The binder covered a mostly helical surface of 7,8-dihydroneopterin aldolase from Ectothiorhodospiraceae, where two phenylalanines and several alanines lay among glutamates, glutamines and an arginine. The binder was a nanobody (VHH), and residues are numbered sequentially along each chain, not by an antibody scheme. Nothing was measured: all structures and outcomes here were computed predictions.

Target sequence: MDTVFLREIRLETTIGVTAWERQVRQTLLLDLDLGTDTRPAAESDDIQAAVDYAAVARFVQALAAEGECQLLETLAEHIADELRTQFGLPWVRLRLSKSGILPQCRTVGICIERGEQP

Starting binder: EVQLVESGGGLVQPGGSLRLSCAASGYTVSTALNGWYRQAPGKGREFVAAIIWNGNTRYADSVKGRFTISRDNSKNTVYLQMNSLRAEDTAVYYCAAFVLDEEARRYWGQGTQVTVSS

In silico complex, binder last:
């Protein structure tokens, strides 16, 4: 099972339901695992055959910057759907994290997996 | 400055066809993610089709087999051929672009109305 991964992509977005949260941009951290067959790129040594992870990172940052979701769950679903449709990725797993919103814990987040692993 | 201008919308009977055009300026369509989205009254904007920089295409399940996205690099234009139109396809259709060598943002056209009614 081949994956390309990105860790701790910084997303700037408006998230949450309170009037205060709607007025500010917050930084979220995104971890991605992207299912892909890496053998064609390895066999050809051709960057065009490989997953362009720089484009992926910039794309998810664009999605977050556009977003005005209230819930982490909603934003996570949107990112997963767009990656699978726009980049043709058959499988994605992601973790979306927000820090400092509960006195009881340092970090809260959601982890979702969508699609069929190649 | 990136600009996207949609045209080709209109009123059509069920089972009919329309071809939407998106004239792009300020970037080269062959180096970007280009897509079509639609928004029906009272609903959110939904993905319809995409063509990525390597020419691969993706479609929402609801339009597969009926809609075809394409591009003409010499005219810097993206197209959506819509066949076998149904009442459910009634929406404002938006052209969108994610330009790989720009800021982390998507660009949107102003939209063109498609109405399918007998």
């Amino acid at each position: 099972m081949d994956t390309v991964f990105l860790r701790e992509i910084r997303l700037e977005t408006t998230i949450g339901v309170t009037a205060w949260e709607r007025q500010v941009r917050q930084t979220l951290l995104l971890d991605l695992d992207l299912g892909t067959d890496t053998r064609p790129a390895a066999e050809s040594d051709d960057i065009q055959a490989a997953v362009d992870y720089a484009a992926v990172a910039r794309f998810v940052q664009a999605l977050a910057a556009e977003g005005e979701c209230q819930l982490l769950e909603t934003l996570a679903e949107h990112i997963a759907d767009e990656l699978r449709t726009q980049f043709g990725l058959p499988w994605v797993r992601l973790r979306l994290s927000k820090s400092g919103i509960l006195p009881q814990c340092r970090t809260v987040g959601i982890c979702i997996e969508r699609g069929e692993q190649p | 400055e990136v600009q996207l201008v949609e045209s080709g919308g209109g009123l059509v009977q069920p089972g009919g066809s329309l071809r939407l055009s998106c004239a792009a300026s300020g970037y080269t369509v062959s180096t970007a993610l280009n897509g079509w989205y639609r928004q029906a009254p009272g609903k959110g904007r939904e993905f319809v089709a995409a063509i990525i920089w390597n020419g691969n295409t993706r479609y929402a399940d609801s339009v597969k087999g009926r809609f075809t996205i394409s591009r003409d690099n010499s005219k810097n234009t993206v197209y959506l051929q819509m066949n076998s139109l149904r009442a459910e396809d009634t929406a404002v259709y938006y052209c969108a672009a994610f330009v790989l060598d720009e800021e982390a943002r998507r660009y949107w056209g102003q939209g063109t109305q498609v109405t399918v009614s007998s």

At the start, binder Leu33 and Phe98 rested against target Phe59, while binder Tyr37, Phe47 and Ala50 gathered around target Gln86. The binder's CDR3 loop offered its backbone to target Arg58, and its Arg106 paired with target Glu66 and Glu82. Each candidate was made from, and compared with, the best design so far, called the parent sequence.

## Candidate 1

After N54Y, R58N and F98T, the binder was predicted to bind more tightly. In CDR2, Tyr54 reached target Gln48, where asparagine had made no lasting contact. Binder Asn58 hydrogen-bonded to the backbone of target Gln86, replacing arginine's contacts with Thr85 and Gly88. In CDR3, the smaller Thr98 kept target Phe59 but released Arg58 and Ala62.

Binder Trp53 also moved from target Phe87 to Asp52, and the backbone of binder Asp101 took over from Val99 and Leu100 in bonding to target Arg58. No single edit could be credited, and all three were carried forward.

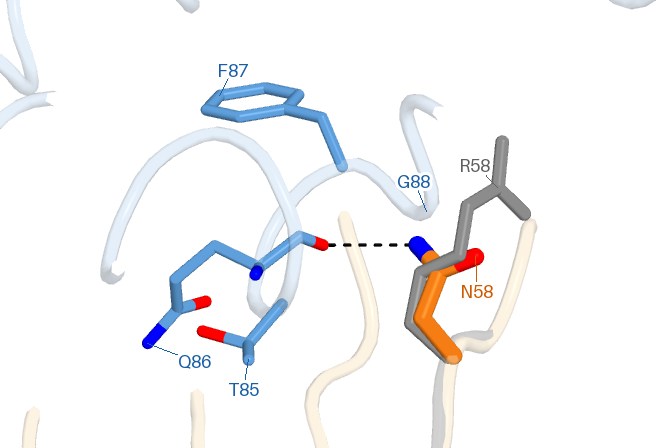
R58N near target Thr85, Gln86 and Gly88, with the old binder laid onto the new pose (old side chain gray, new orange, target blue). These views use one predicted model apiece and draw its polar contacts as dashes; the text goes by what most predictions agree on, which may be fewer bonds.

## Candidate 2

If tested, L33R with N58Y would be expected to fall far behind the parent sequence. Binder Leu33 in CDR1 had lain against target Phe59 and Phe87, and binder Asn58 had bonded to the target backbone. The candidate could not be placed reliably. Burying a charge between aromatic rings was a plausible cause, though the bulky tyrosine may have contributed.

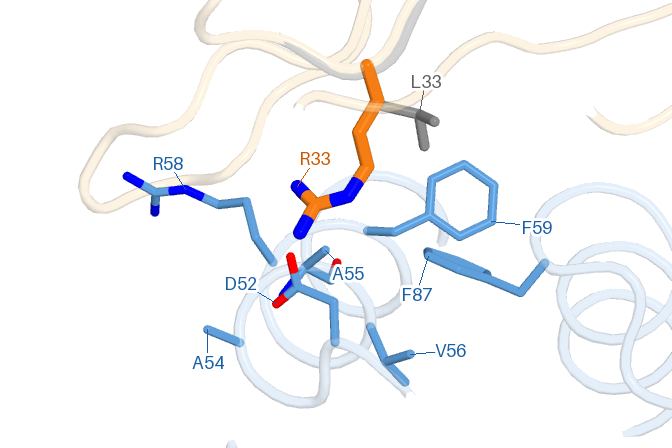
L33R laid onto the parent pose, near target Phe59 and Phe87.

## Candidate 3

A104P made predicted binding much stronger. In CDR3, Ala104 had touched only target Gln61, whereas proline lay against Arg58, Gln61 and Ala62. A backbone hydrogen bond from binder Glu102 to target Arg58 was lost. Proline's compact ring restricts the backbone, so it may have both fitted the helix surface and steadied the loop. The edit joined the parent sequence.

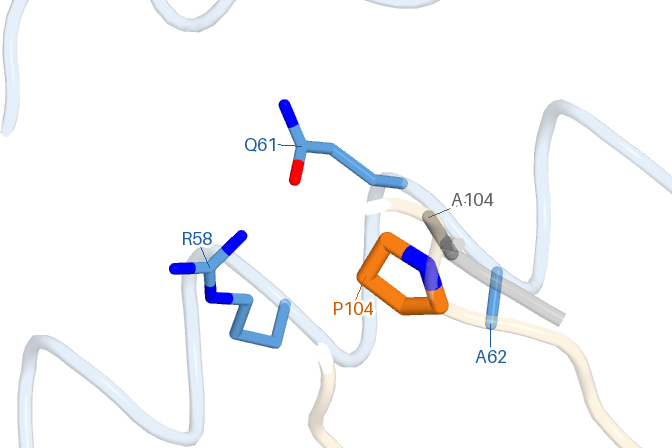
A104P beside target Arg58, Gln61 and Ala62.

## Candidate 4

Against the parent sequence, T31S, L33I and I52L were predicted to leave binding about unchanged. Binder position 31 had no persistent contact either way, and Ile33 met target Phe59 and Phe87 as leucine had. In CDR2, Leu52 reached target Phe87, where isoleucine had only grazed Gln86. These conservative edits preserved the hydrophobic character of the patch, but were not kept.

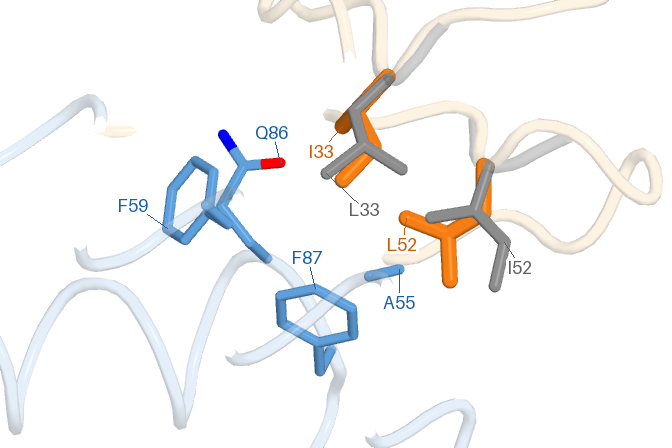
L33I and I52L with target Phe59, Gln86 and Phe87.

## Candidate 5

With A50N, Y54H and R106K, the binder was expected to bind far more loosely, and no dependable pose emerged. In the parent sequence, Ala50 had sat against target Gln86, Tyr54 against Ile47 and Gln48, and Arg106 had formed salt bridges with Glu66 and Glu82. Lysine may span two carboxylates less readily than arginine, and asparagine may have crowded alanine's place, but the causes could not be separated.

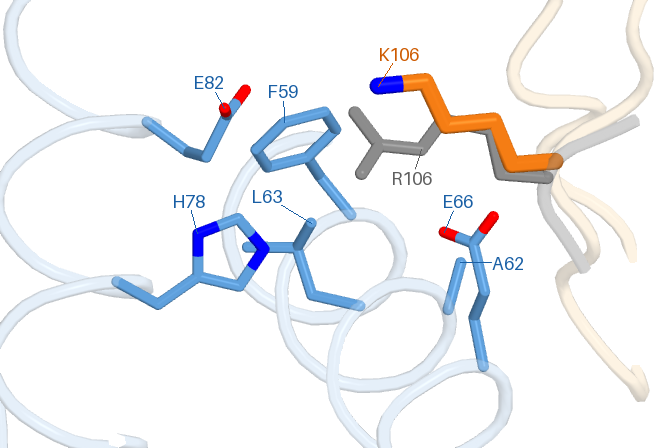
R106K near target Glu66, His78 and Glu82.

## Candidate 6

In a test, T57I would be expected to come out about level with the parent sequence. Neither threonine nor isoleucine at this CDR2 position held a contact with the target, so the added hydrophobic surface apparently had nothing to cover. Threonine stayed.

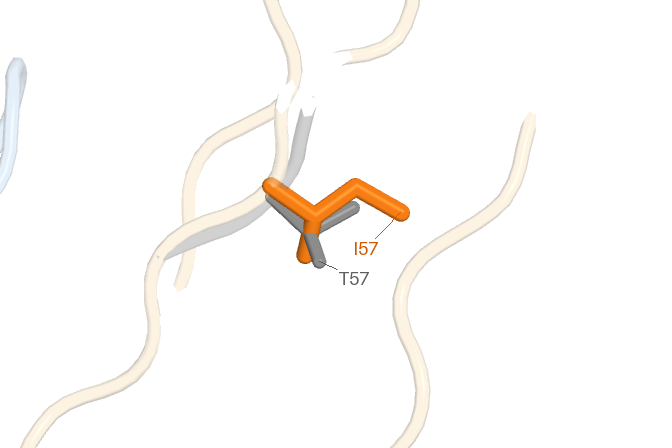
T57I, with no target residue close enough to draw.

## Candidate 7

D101E, R105E and R106S made modelled binding much weaker, leaving the pose uncertain. These CDR3 positions had supplied, respectively, a backbone bond to target Arg58, packing against Ala65, and the salt bridges to Glu66 and Glu82. Removing two positive charges and adding a negative one probably made the loop a poor partner for that acidic patch.

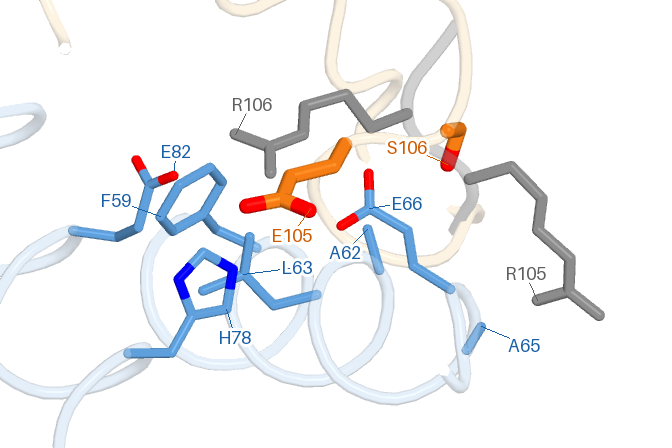
R106S and R105E laid onto the parent pose, near target Ala65, Glu66 and Glu82.

## Candidate 8

Relative to the parent sequence, L100S was predicted to give a poorer binder. Leu100 in CDR3 had covered target Ala55 and Arg58, while serine reached only Arg58. Binder Tyr37 also stopped packing against target Glu82. A short polar side chain seemed unable to replace leucine's nonpolar coverage of the helix.

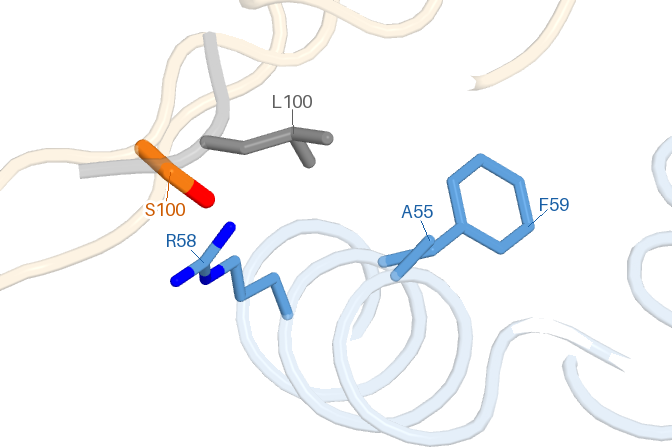
L100S with target Ala55, Arg58 and Phe59.

## Candidate 9

After P104Y, the binder was predicted to hold the target far more loosely. Tyrosine retained target Arg58 and Gln61 but lost Ala62. New hydrogen bonds from binder Tyr54 and Asn56 to target Gln48 did not compensate. This suggested that proline's close fit or backbone restraint mattered more than side-chain area.

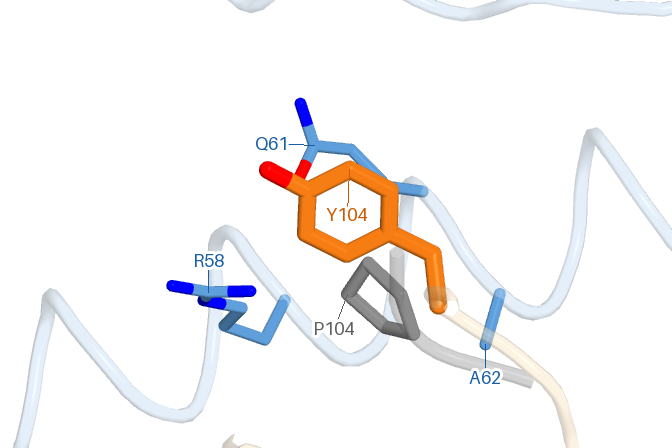
P104Y beside target Arg58, Gln61 and Ala62.

## Candidate 10

If tested, N56S with R105A would be expected to trail the parent sequence. Binder position 56 lost its faint contact with target Gln48. Binder Arg105 had rested on target Ala65, whereas alanine only brushed Ala62, and binder Trp53 no longer packed against target Asp52. Both edits shortened a side chain, and either loss of reach might have been responsible.

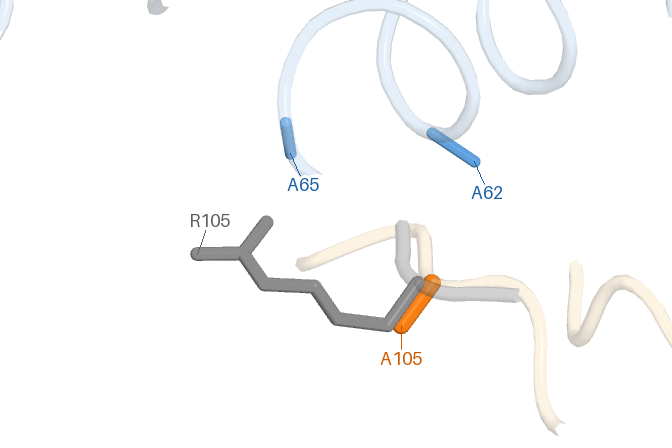
R105A near target Ala62 and Ala65.

## Candidate 11

L33F and P104V made computed binding much weaker. Binder Phe33 kept target Phe87 but exchanged Phe59 for Ala55. Binder Ala50 left target Gln86, and binder Tyr54 gained target Asp52. Valine touched the same target residues as proline, so any cost it carried was invisible in the contacts. Extra bulk at binder position 33, a more flexible CDR3, or both could have explained the result.

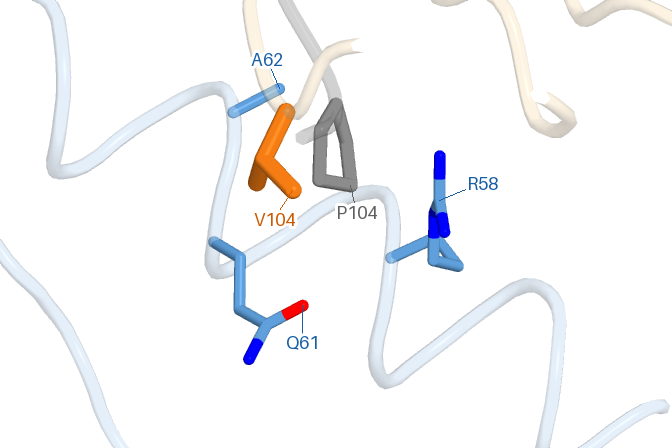
P104V with target Arg58, Gln61 and Ala62.

## Candidate 12

Compared with the parent sequence, L33H was predicted to yield a poorer binder. Histidine stayed on target Phe87 but lost Phe59, and the packing of binder Trp53 against target Asp52 disappeared. A polar ring appeared less suited than an aliphatic side chain to bridging the two phenylalanines.

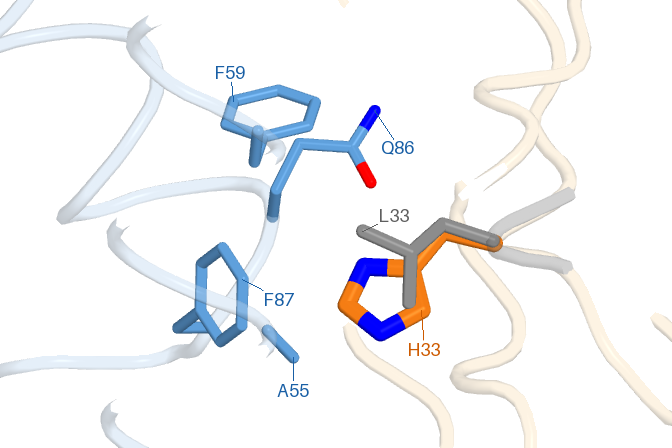
L33H near target Phe59 and Phe87.

## Candidate 13

After E102D, P104F and R105A, the binder was expected to bind far more loosely, and its position on the target was unresolved. Binder Glu102 had only skimmed target Arg58, but Pro104 and Arg105 had together lined the target helix from Arg58 to Ala65. Those two were the likelier culprits, particularly as P104F resembled the earlier P104Y.

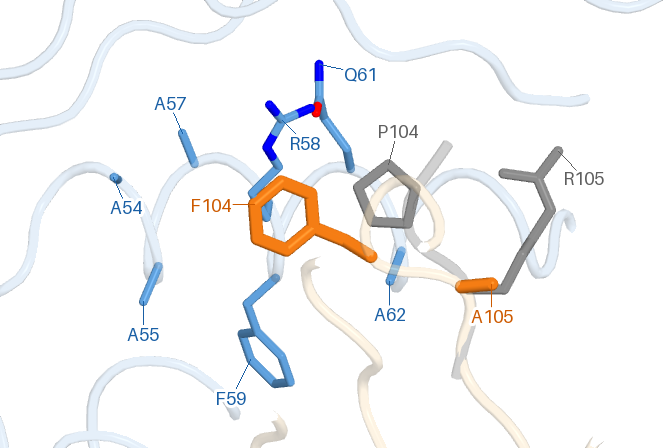
P104F and R105A laid onto the parent pose, near target Arg58, Gln61 and Ala62.

## Candidate 14

Put to a test, W53L, Y54N and T98F would be expected to finish far behind the parent sequence. Binder Leu53 lacked tryptophan's hydrogen bond to target Asp52, and Asn54 merely grazed target Gln48, where tyrosine had covered Ile47 and Gln48. Binder Phe98 added target Ala62 and Leu63 to its Phe59 contact. In the framework, Tyr37 lost its packing on target Glu82, and Trp108 its hydrogen bond to Glu66. The larger residue at 98 may have failed to offset the CDR2 losses, or may itself have displaced the framework.

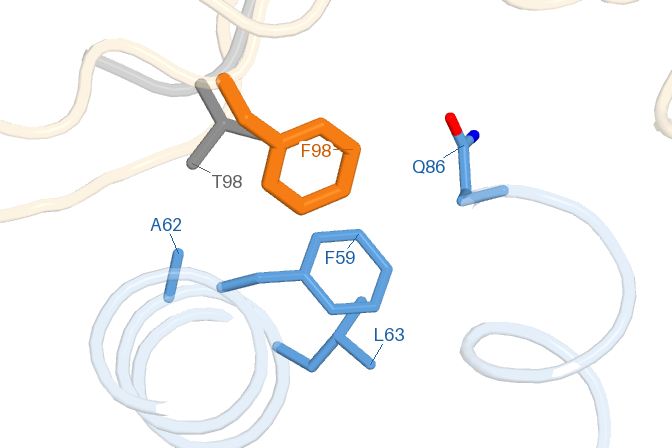
T98F among target Phe59, Ala62, Leu63 and Gln86.

## Candidate 15

R105I made predicted binding much weaker. Binder Arg105 had lain against target Ala65, while isoleucine made only glancing contact with Ala62 and Ala65. So small a contact change hardly explained so large an effect. Arginine's length, or its charge near the target's glutamates, may have mattered.

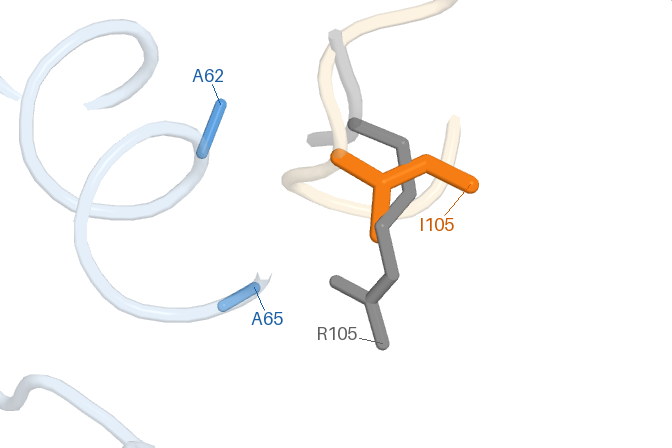
R105I beside target Ala62 and Ala65.

## Candidate 16

Against the parent sequence, L100Y with R106N was predicted to leave a far poorer binder, with no trustworthy pose. Short, neutral asparagine was unlikely to replace the salt bridges from binder Arg106 to target Glu66 and Glu82. Tyrosine may also have been too large for leucine's place on target Ala55 and Arg58.

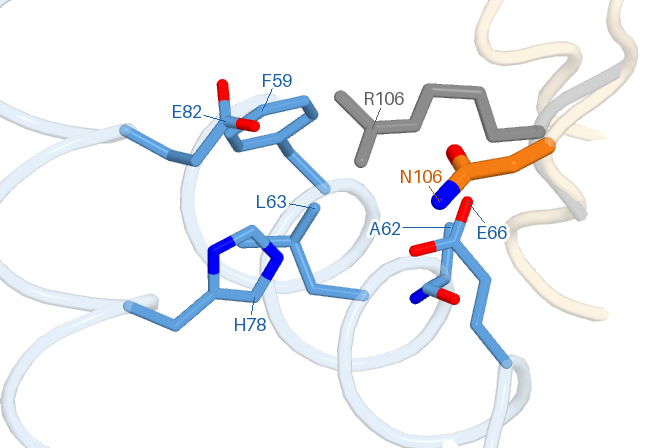
R106N laid onto the parent pose, near target Glu66, His78 and Glu82.

## Candidate 17

After E102D, the binder was predicted to bind much as before. Both acidic side chains made only marginal contact with target Arg58, so shortening this CDR3 residue changed little. That pointed further to the other edits as the trouble in candidate 13. Glutamate was retained.

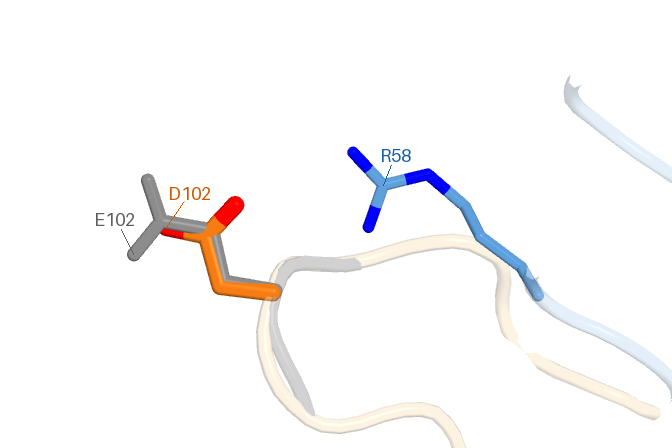
E102D beside target Arg58.

## Candidate 18

If tested, N58S would be expected to land far behind the parent sequence. Binder Asn58 had bonded to the backbone of target Gln86 and rested against Gly88. Serine bonded to the backbones of both Thr85 and Gln86 but no longer reached Gly88. The lost packing may have counted, though the contacts did not account for the size of the drop.

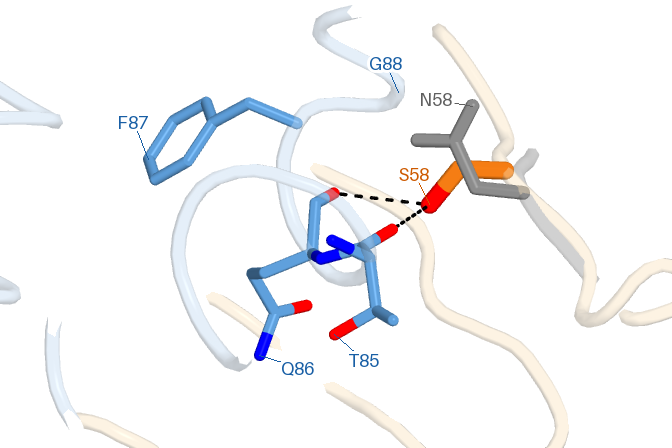
N58S near target Thr85, Gln86 and Gly88.

## Candidate 19

I52L with W53V made predicted binding stronger. Binder Leu52 settled against target Gln86 and Phe87, where isoleucine had scarcely reached Gln86. Binder Val53 gave up tryptophan's hydrogen bond and most of its contact with target Asp52. Better coverage of Phe87 was a plausible reason, but I52L had brought no net gain alongside other edits in candidate 4, so neither edit could take sole credit. Both were carried forward.

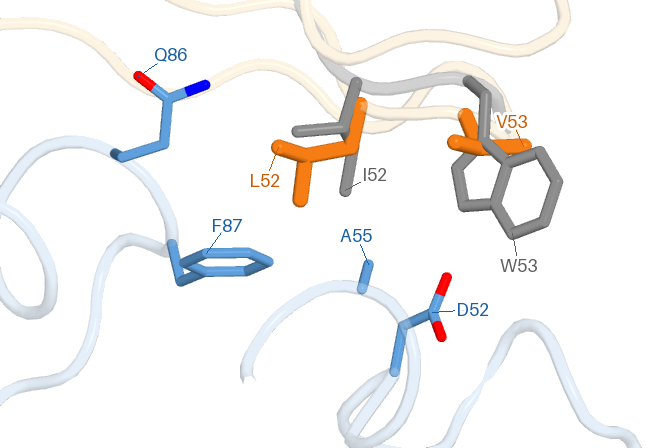
W53V and I52L with target Asp52, Ala55, Gln86 and Phe87.

## The final design and the target's preferences

Candidate 19 was the best design, predicted to bind far better than the start and with a confidently modelled interface. It carried I52L, W53V, N54Y, R58N, F98T and A104P.

Final binder: EVQLVESGGGLVQPGGSLRLSCAASGYTVSTALNGWYRQAPGKGREFVAAILVYGNTNYADSVKGRFTISRDNSKNTVYLQMNSLRAEDTAVYYCAATVLDEEPRRYWGQGTQVTVSS

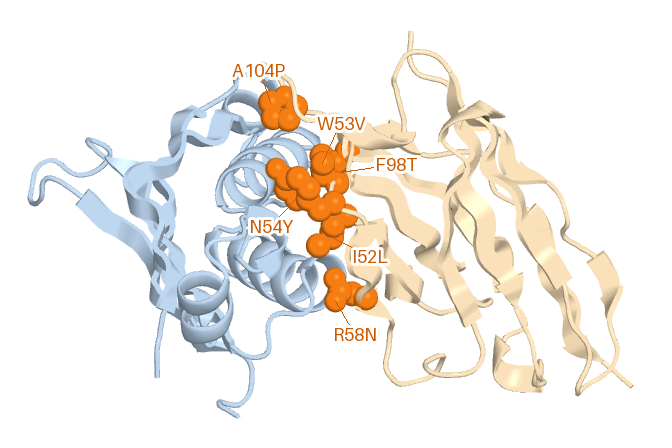
The final complex, with the target pale blue, the binder pale orange and side chains that differ from the start as orange spheres.

The predictions favored moderately sized side chains over target Phe59 and Phe87. Binder Leu33 spanned both, flanked by Leu52 and Thr98. Isoleucine appeared acceptable at 33, whereas candidates with arginine, histidine or phenylalanine there lost ground. Nearby, binder Tyr37, Phe47 and Ala50 surrounded target Gln86, asparagine at binder position 58 suited the target backbone far better than serine, and binder Tyr54 extended the interface to target Ile47 and Gln48.

In CDR3, the predictions favored hydrophobic Leu100 and compact, rigid Pro104 around target Arg58, which also met the backbone of binder Asp101 and, in the final design, formed a salt bridge with Glu102. They favored arginine at binder position 105, although it was not among the final contacts, and at 106, opposite target Glu66 and Glu82. Every candidate lacking Arg106 lost a reliable pose, though each carried other edits too. The changes to avoid, on these predictions, were removing those arginines, shortening Leu100 to a polar residue, and putting an aromatic ring at binder position 33 or 104.